# Reshaping a nanobody against a Pseudomonas AraC family regulator

The target was an AraC family transcriptional regulator from Pseudomonas, possibly a single domain of it.

Target sequence: MAQLQQTVALAPASEPRKSATGGLSPQRERQVKLLILERLGESLEVTELARACSLSRSHFSRAFKCSTGLSPQDWIRKQRIARAKLLIQHTDMSLTQISLECGFCDQAHFCHMFTRSEGINPFAWRCQVMREPKTSRPRHVPF

Starting nanobody: DVQLVESGGGLVQPGGSLRLSCAASESIASLNSMAWYRQGPGEQRELVAVINSEGIIYYADSVKGRFTISRDNAKNMVYLLMSNLRPEDTAVYYCNRGLGGPWGQGTQVTVSS

Structure prediction before any mutation:
């Protein structure tokens, strides 16, 4: 008895809603994902994303989850953690700089979310990954 | 121990385009992420773009909207498509798996007015 994703037609409608698939169109899904990724380092409100899709917040959230398997908030957080991992691996940015670049409001929240996702805090995670020192370009060495 | 060979650089006018290629000696399908870096004259090496095995991408602010990174796991290639090039994009470009070398020879991109 899962209640259907909330539809605008909660009244006893004689017809099902047109969104029989329950998801976002492939074009709309691509567009909203691009919007999220472009603004990942900023404050993102689910209401703004829903408005961009011309949907209510609740309808957008259900459609997004149908299409992606995750709520908009969970999907955004996944992308922010993924970006943080890339920055830890590929830059010498401080964890404070990385948290801000990835859209977390503060380092404490970043550390909590990262630890939930990866099982260890981002400082420990950084210690496990290799960082390139400031070295000259490698040379070909004959054998 | 993965060898990476950069190519596709050259001399180009401002506003022009180039596609850089990075050929890997081993399969990149198992590698978590691959990146392009650049080092301009007298400058430190900086990250340009990175793509992970799931297709998640990050671009430095200086190239966002102008450069596109992609990977082709079947060909063991990583690409950087550079559009609307500016003189400040002049640098040696390198690909790598992270900051901890080894680094190849790179490929020179020169944008001259």
């Amino acid at each position: 008895m899962a209640q259907l994703q909330q539809t605008v037609a909660l009244a006893p409608a004689s017809e099902p809603r047109k969104s029989a698939t329950g998801g976002l169109s492939p074009q709309r899904e691509r567009q909203v994902k691009l919007l999220i990724l472009e603004r990942l380092g900023e404050s993102l409100e689910v209401t703004e994303l829903a408005r961009a899709c011309s949907l209510s917040r609740s309808h957008f959230s259900r459609a997004f989850k149908c299409s992606t398997g995750l709520s908009p908030q969970d999907w955004i957080r996944k992308q922010r953690i993924a970006r943080a991992k890339l920055l830890i691996q590929h830059t010498d940015m401080s964890l404070t700089q990385i948290s801000l670049e990835c859209g977390f409001c503060d380092q404490a929240h970043f550390c909590h979310m990262f630890t939930r996702s990866e099982g260890i805090n981002p400082f420990a995670w950084r210690c496990q990954v290799m960082r390139e020192p400031k070295t000259s370009r490698p040379r070909h060495v004959p054998f | 121990d993965v060898q990476l060979v950069e190519s596709g650089g050259g001399l180009v006018q401002p506003g022009g385009s180039l596609r850089l290629s990075c050929a890997a000696s081993e399969s990149i399908a198992s590698l978590n992420s691959m990146a392009w870096y650049r080092q301009g004259p007298g400058e430190q090496r900086e990250l340009v773009a990175v793509i992970n095995s799931e297709g998640i991408i990050y671009y430095a602010d200086s190239v966002k909207g102008r450069f596109t990174i992609s990977r082709d796991n079947a060909k063991n290639m990583v690409y950087l498509l550079m559009s609307n090039l500016r003189p400040e994009d002049t640098a040696v470009y390198y690909c790598n798996r992270g900051l901890g070398g080894p680094w190849g020879q790179g490929t020179q991109v020169t944008v001259s007015s």

All structures and binding changes here were computed by a model that assessed predicted interfaces; none was measured.

The starting nanobody surrounded target His90, with Ser33 and Tyr37 hydrogen-bonding to it and Ala35, Leu47 and Val50 packed against it. Binder Tyr58 lay against target Arg83, Leu87 and Glu101, hydrogen-bonding to the last. Binder Asn32 hydrogen-bonded to target Gln89, while binder Ile56 and Leu99 touched target Ala82 and Thr91, respectively.

Each variant was built from and compared with the reference, the best design so far.

## 1. N32I and Y58S

With N32I in CDR1 and Y58S in the framework, the variant scored far below the reference. It could not be placed reliably on the target. Isoleucine cannot make asparagine's side-chain hydrogen bonds, and serine lacks tyrosine's ring and reach, so either mutation could have been responsible.

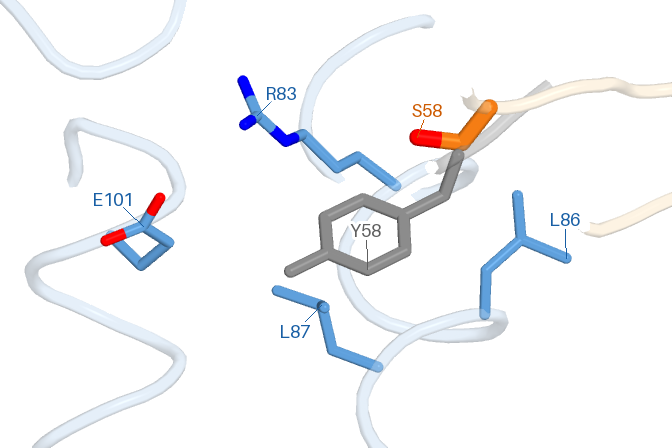
Y58S is shown near target Arg83, Leu86, Leu87 and Glu101, with the old side chain gray, the new one orange and target residues blue. Dashes in these pictures mark polar contacts in a single prediction; some don't hold up in repeat predictions, and the text doesn't count them.

## 2. S33T and L99N

Pairing S33T in CDR1 with L99N in CDR3 was predicted to be very damaging, and no dependable pose emerged. Threonine's extra methyl group may have crowded target His90, while asparagine replaced a hydrophobic neighbour of target Thr91. Their effects could not be separated.

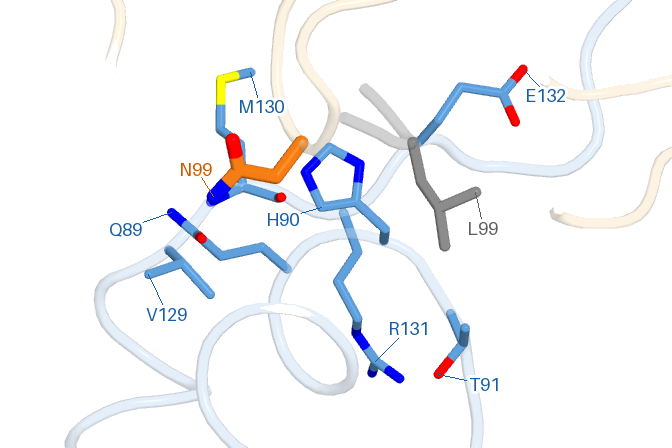
L99N is overlaid on the reference pose near target Gln89, His90, Thr91 and Met130.

## 3. L31I and L99R

L31I in CDR1 and L99R were predicted to be tolerated, leaving the reference unchanged. Binder position 31 made no lasting contact either way. In a shifted pose, Arg99 still touched target Thr91, reached His90 and Met130, and formed a salt bridge with Asp92. These additions brought no net gain, perhaps because taking charges out of water has a cost.

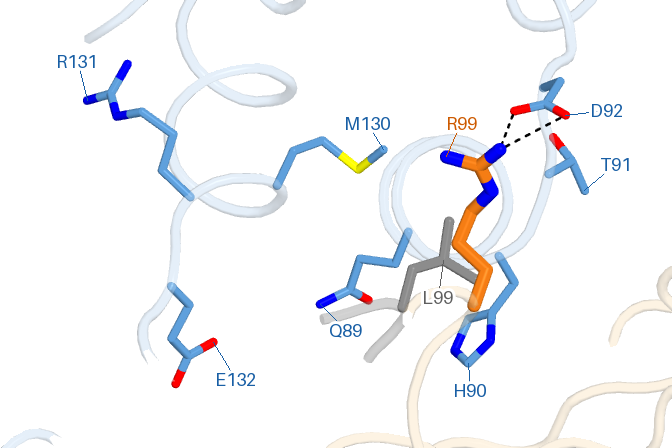
L99R is shown with target His90, Thr91, Asp92 and Met130.

## 4. A35R and P102I

After A35R in CDR1 and P102I in CDR3, the modelled interface deteriorated sharply, leaving the pose uncertain. Small Ala35 had sat against target His90, where arginine probably lacked room. Binder Pro102 had no steady contact, but replacing it could also have altered the loop's shape.

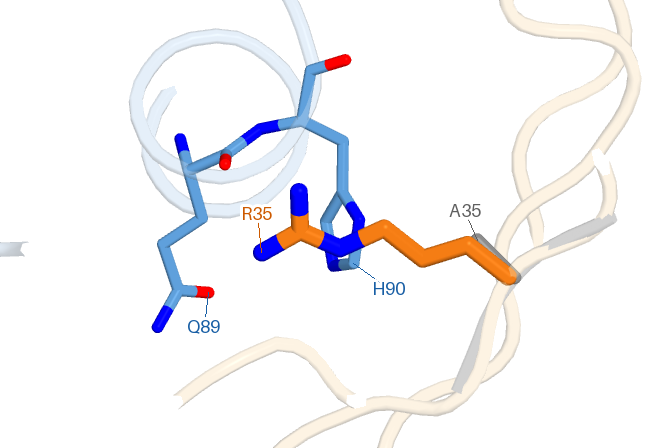
A35R is overlaid on the reference pose beside target Gln89 and His90.

## 5. I56T and G98I

The combination of I56T in CDR2 and G98I in CDR3 was predicted to be very harmful and yielded no trustworthy placement. Threonine offered less hydrophobic surface to target Ala82. Binder Gly98 had only grazed target Gln89 and His90, but a branched replacement may have strained the loop.

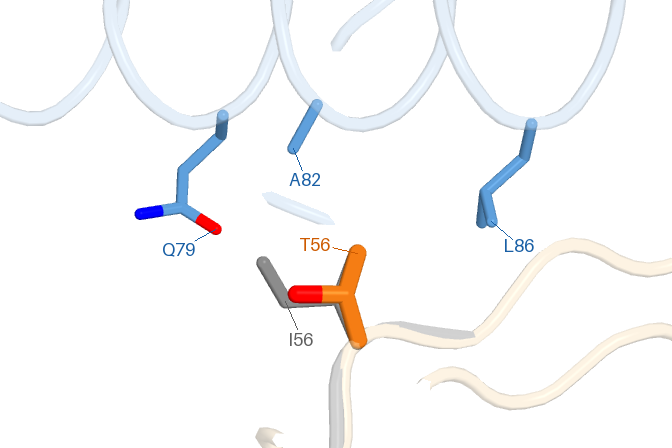
I56T is overlaid on the reference pose near target Gln79, Ala82 and Leu86.

## 6. G98T and L99N

G98T with L99N scored about level with the reference and was not kept. The pose shifted, with Thr98 only brushing the target. Asn99 packed against target His90 and Thr91, hydrogen-bonded to Asp92 and made a backbone-to-backbone hydrogen bond with Gln89. Asparagine's acceptability here pointed to S33T as the likelier problem in variant 2.

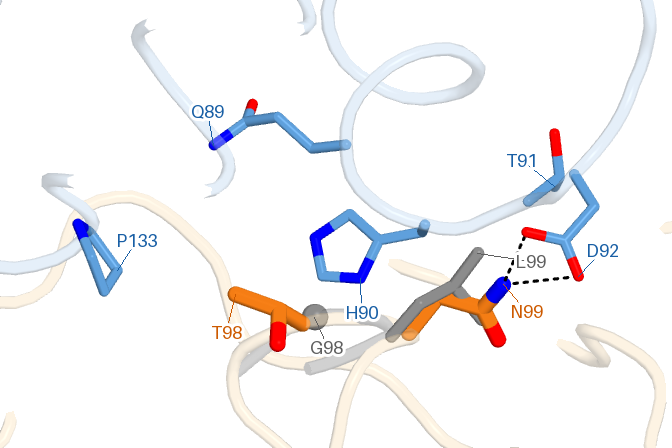
G98T and L99N appear near target Gln89, His90, Thr91 and Asp92, with the old binder overlaid on the new pose.

## 7. S33R and L99E

Introducing S33R and L99E made the modelled interface deteriorate severely, and no reliable pose remained. Arginine was probably too large for serine's place against target His90, and glutamate may have been repelled by target Asp92.

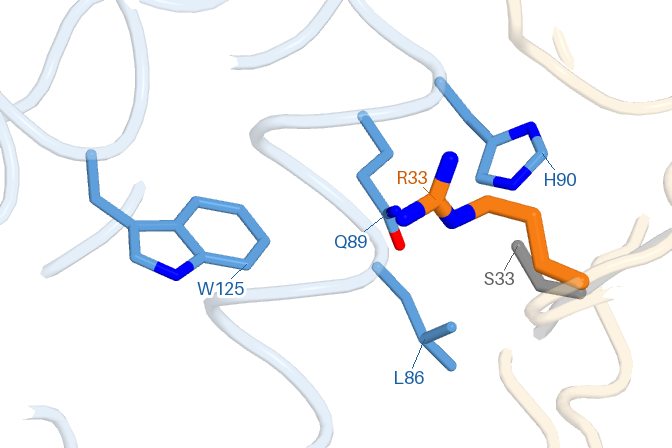
S33R is overlaid on the reference pose near target Leu86, Gln89, His90 and Trp125.

## 8. I28L and G100Y

I28L in CDR1 and G100Y in CDR3 were predicted to be advantageous, and both entered the reference. Whereas Gly100 had no steady partner, Tyr100 rested against target Met130, whose sulfur-containing side chain suits aromatic rings. The pose shifted, bringing binder Asn52 onto target Leu86 and binder Leu99 onto target Asp92. Position 28 still made no lasting contact, so tyrosine was the likelier contributor, although it was not tested alone.

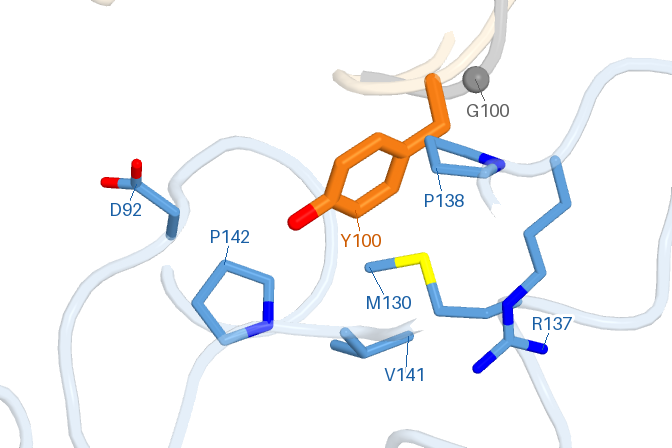
G100Y appears near target Asp92, Met130 and Arg137, with the old binder overlaid on the new pose.

## 9. Y58F and R97Q

Y58F, together with R97Q in CDR3, scored below the new reference. Phe58 stayed against target Arg83 and Leu87 but, lacking a hydroxyl, lost the hydrogen bond and packing with Glu101. As the pose shifted, binder Gln97 gained a backbone hydrogen bond to target Gln89, and binder Asn52 left target Leu86. The missing hydroxyl was a plausible cause, though not an isolated one.

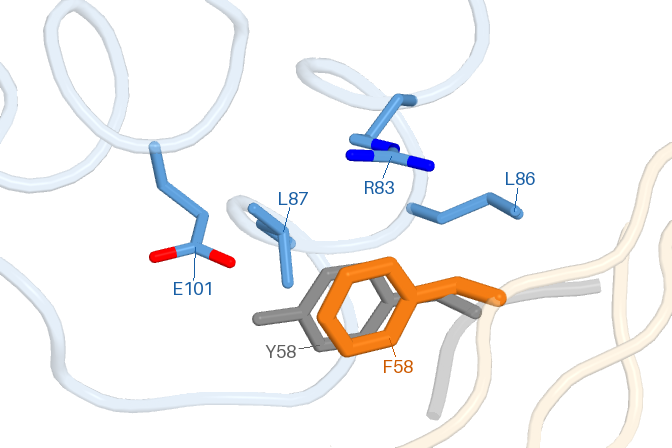
Y58F is shown with target Arg83, Leu86, Leu87 and Glu101.

## 10. M34V and G101A

With M34V in CDR1 and G101A in CDR3, the modelled interface improved, and both were carried forward. The contacts did not explain why: binder position 34 still only skimmed target His90, position 101 had no steady partner, and Asn52 lost its packing against target Leu86. An effect on loop shape or flexibility was possible.

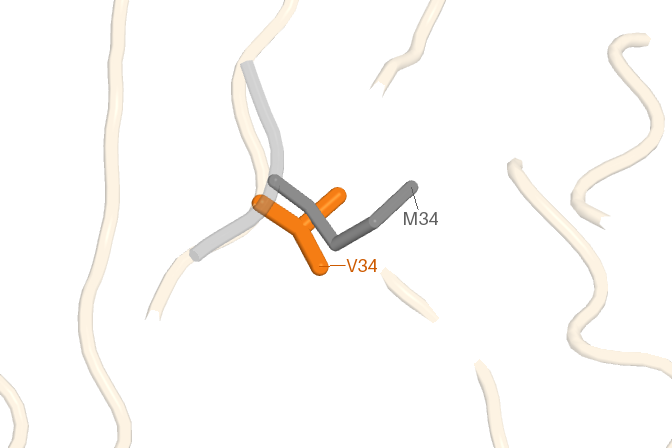
M34V is shown with no target residue close enough to draw.

## 11. L31I and I56V

L31I and I56V were predicted to be harmless but offered no gain, so the reference stood. Binder position 31 again lacked a steady contact. In a shifted pose, the shorter Val56 touched target Ala82 and Leu86, suggesting that this hydrophobic patch accepted either branched side chain.

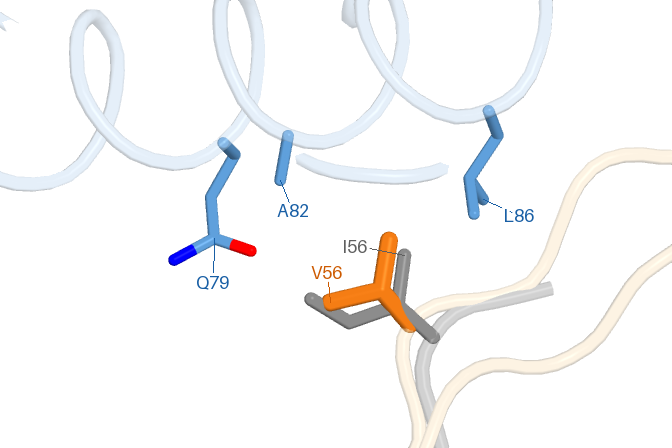
I56V is shown beside target Gln79, Ala82 and Leu86.

## 12. N32D and I56V

N32D with I56V scored much like the reference and was not adopted. By now binder Asn32 only grazed target Gln89, as did Asp32, which may explain why the added charge mattered little. The pose moved, and Val56 leaned on target Leu86 instead of Ala82.

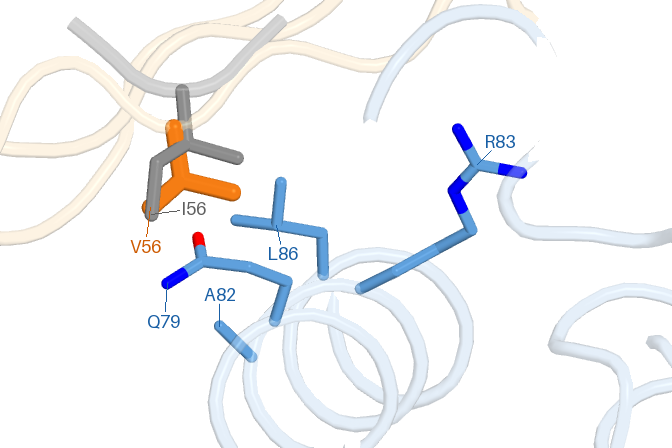
I56V is shown with target Gln79, Ala82, Arg83 and Leu86.

## 13. S33F and Y100F

S33F plus Y100F was predicted to be severely damaging, and the nanobody could not be positioned with confidence. Ser33 had hydrogen-bonded to target Gln89 and His90, which a bulky phenyl side chain cannot do. Y100F preserved the ring that had met target Met130, so S33F seemed the likelier cause.

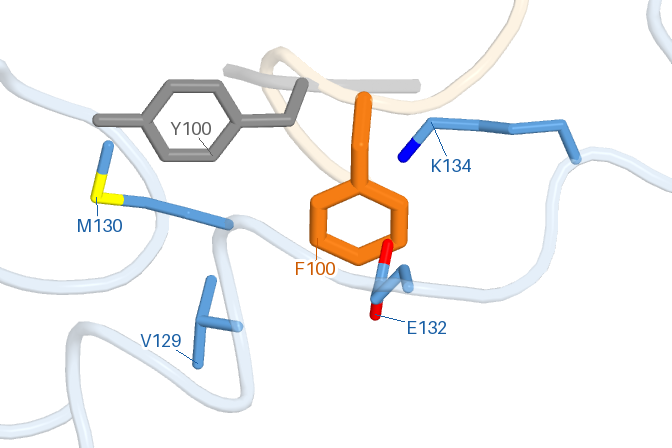
Y100F is overlaid on the reference pose near target Val129, Met130, Glu132 and Lys134.

## 14. Y58H and L99S

The variant carrying Y58H and L99S scored far below the reference. His58 kept target Arg83 and Leu87 but lost Glu101. Ser99 retained leucine's backbone hydrogen bond with target Gln89 and its contact with His90, but lost Thr91 and Asp92. The pose shifted, and binder Tyr100 left target Met130. Both replacements were apparently too short to cover the original surfaces.

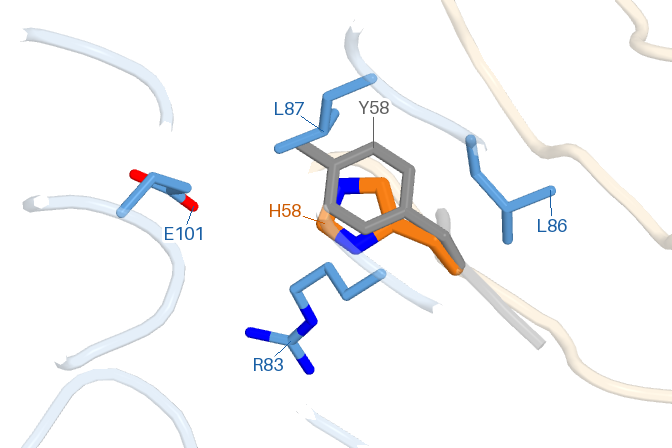
Y58H is shown with target Arg83, Leu86, Leu87 and Glu101.

## 15. L99N and Y100R

L99N and Y100R together were predicted to be harmful and were discarded. Of leucine's contacts, Asn99 kept only target His90. Arg100 gave up target Met130 and merely brushed Val129, while binder Tyr37 lost its packing against target His90. Since L99N had been tolerated in variant 6, losing the aromatic ring may have mattered more, although the backgrounds differed.

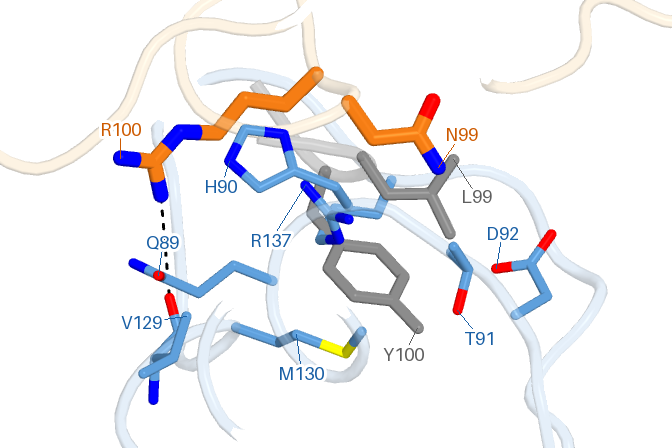
L99N and Y100R are shown near target His90, Thr91, Asp92, Val129 and Met130.

## The final design and what this target wants

Variant 10 was the best design, carrying I28L, M34V, G100Y and G101A. It scored far above the start, and its interface was predicted with moderate confidence.

Final sequence: DVQLVESGGGLVQPGGSLRLSCAASESLASLNSVAWYRQGPGEQRELVAVINSEGIIYYADSVKGRFTISRDNAKNMVYLLMSNLRPEDTAVYYCNRGLYAPWGQGTQVTVSS

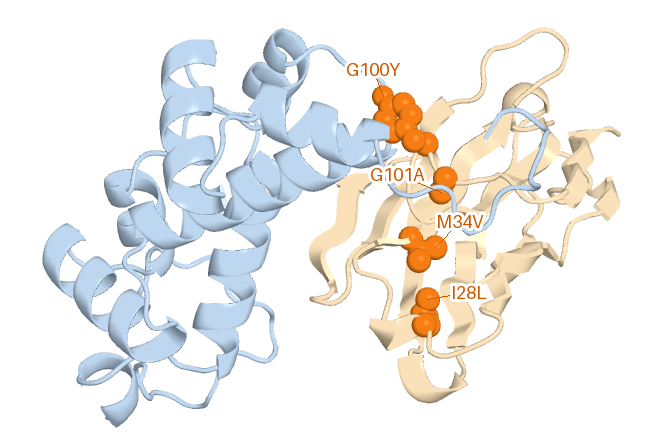
The final complex shows the target in pale blue and the binder in pale orange, with mutated side chains as orange spheres.

The predictions favor a close fit around target His90, built from the binder's small Ser33 and Ala35, hydrogen-bonding Tyr37, and hydrophobic Leu47 and Val50. On one side, they favor tyrosine at binder position 58, its ring against target Arg83 and Leu87 and its hydroxyl reaching Glu101, with isoleucine or valine at binder position 56. On the other, they favor binder Tyr100 against target Met130, and a side chain at binder position 99 that covers target Thr91 and Asp92. Leucine served there, while arginine and, in one setting, asparagine were tolerated.

The predictions argue against enlarging binder positions 33 or 35, replacing Tyr58, making position 99 very small or acidic, and exchanging Tyr100 for arginine. Because mutations always came in pairs, these preferences remain inferences.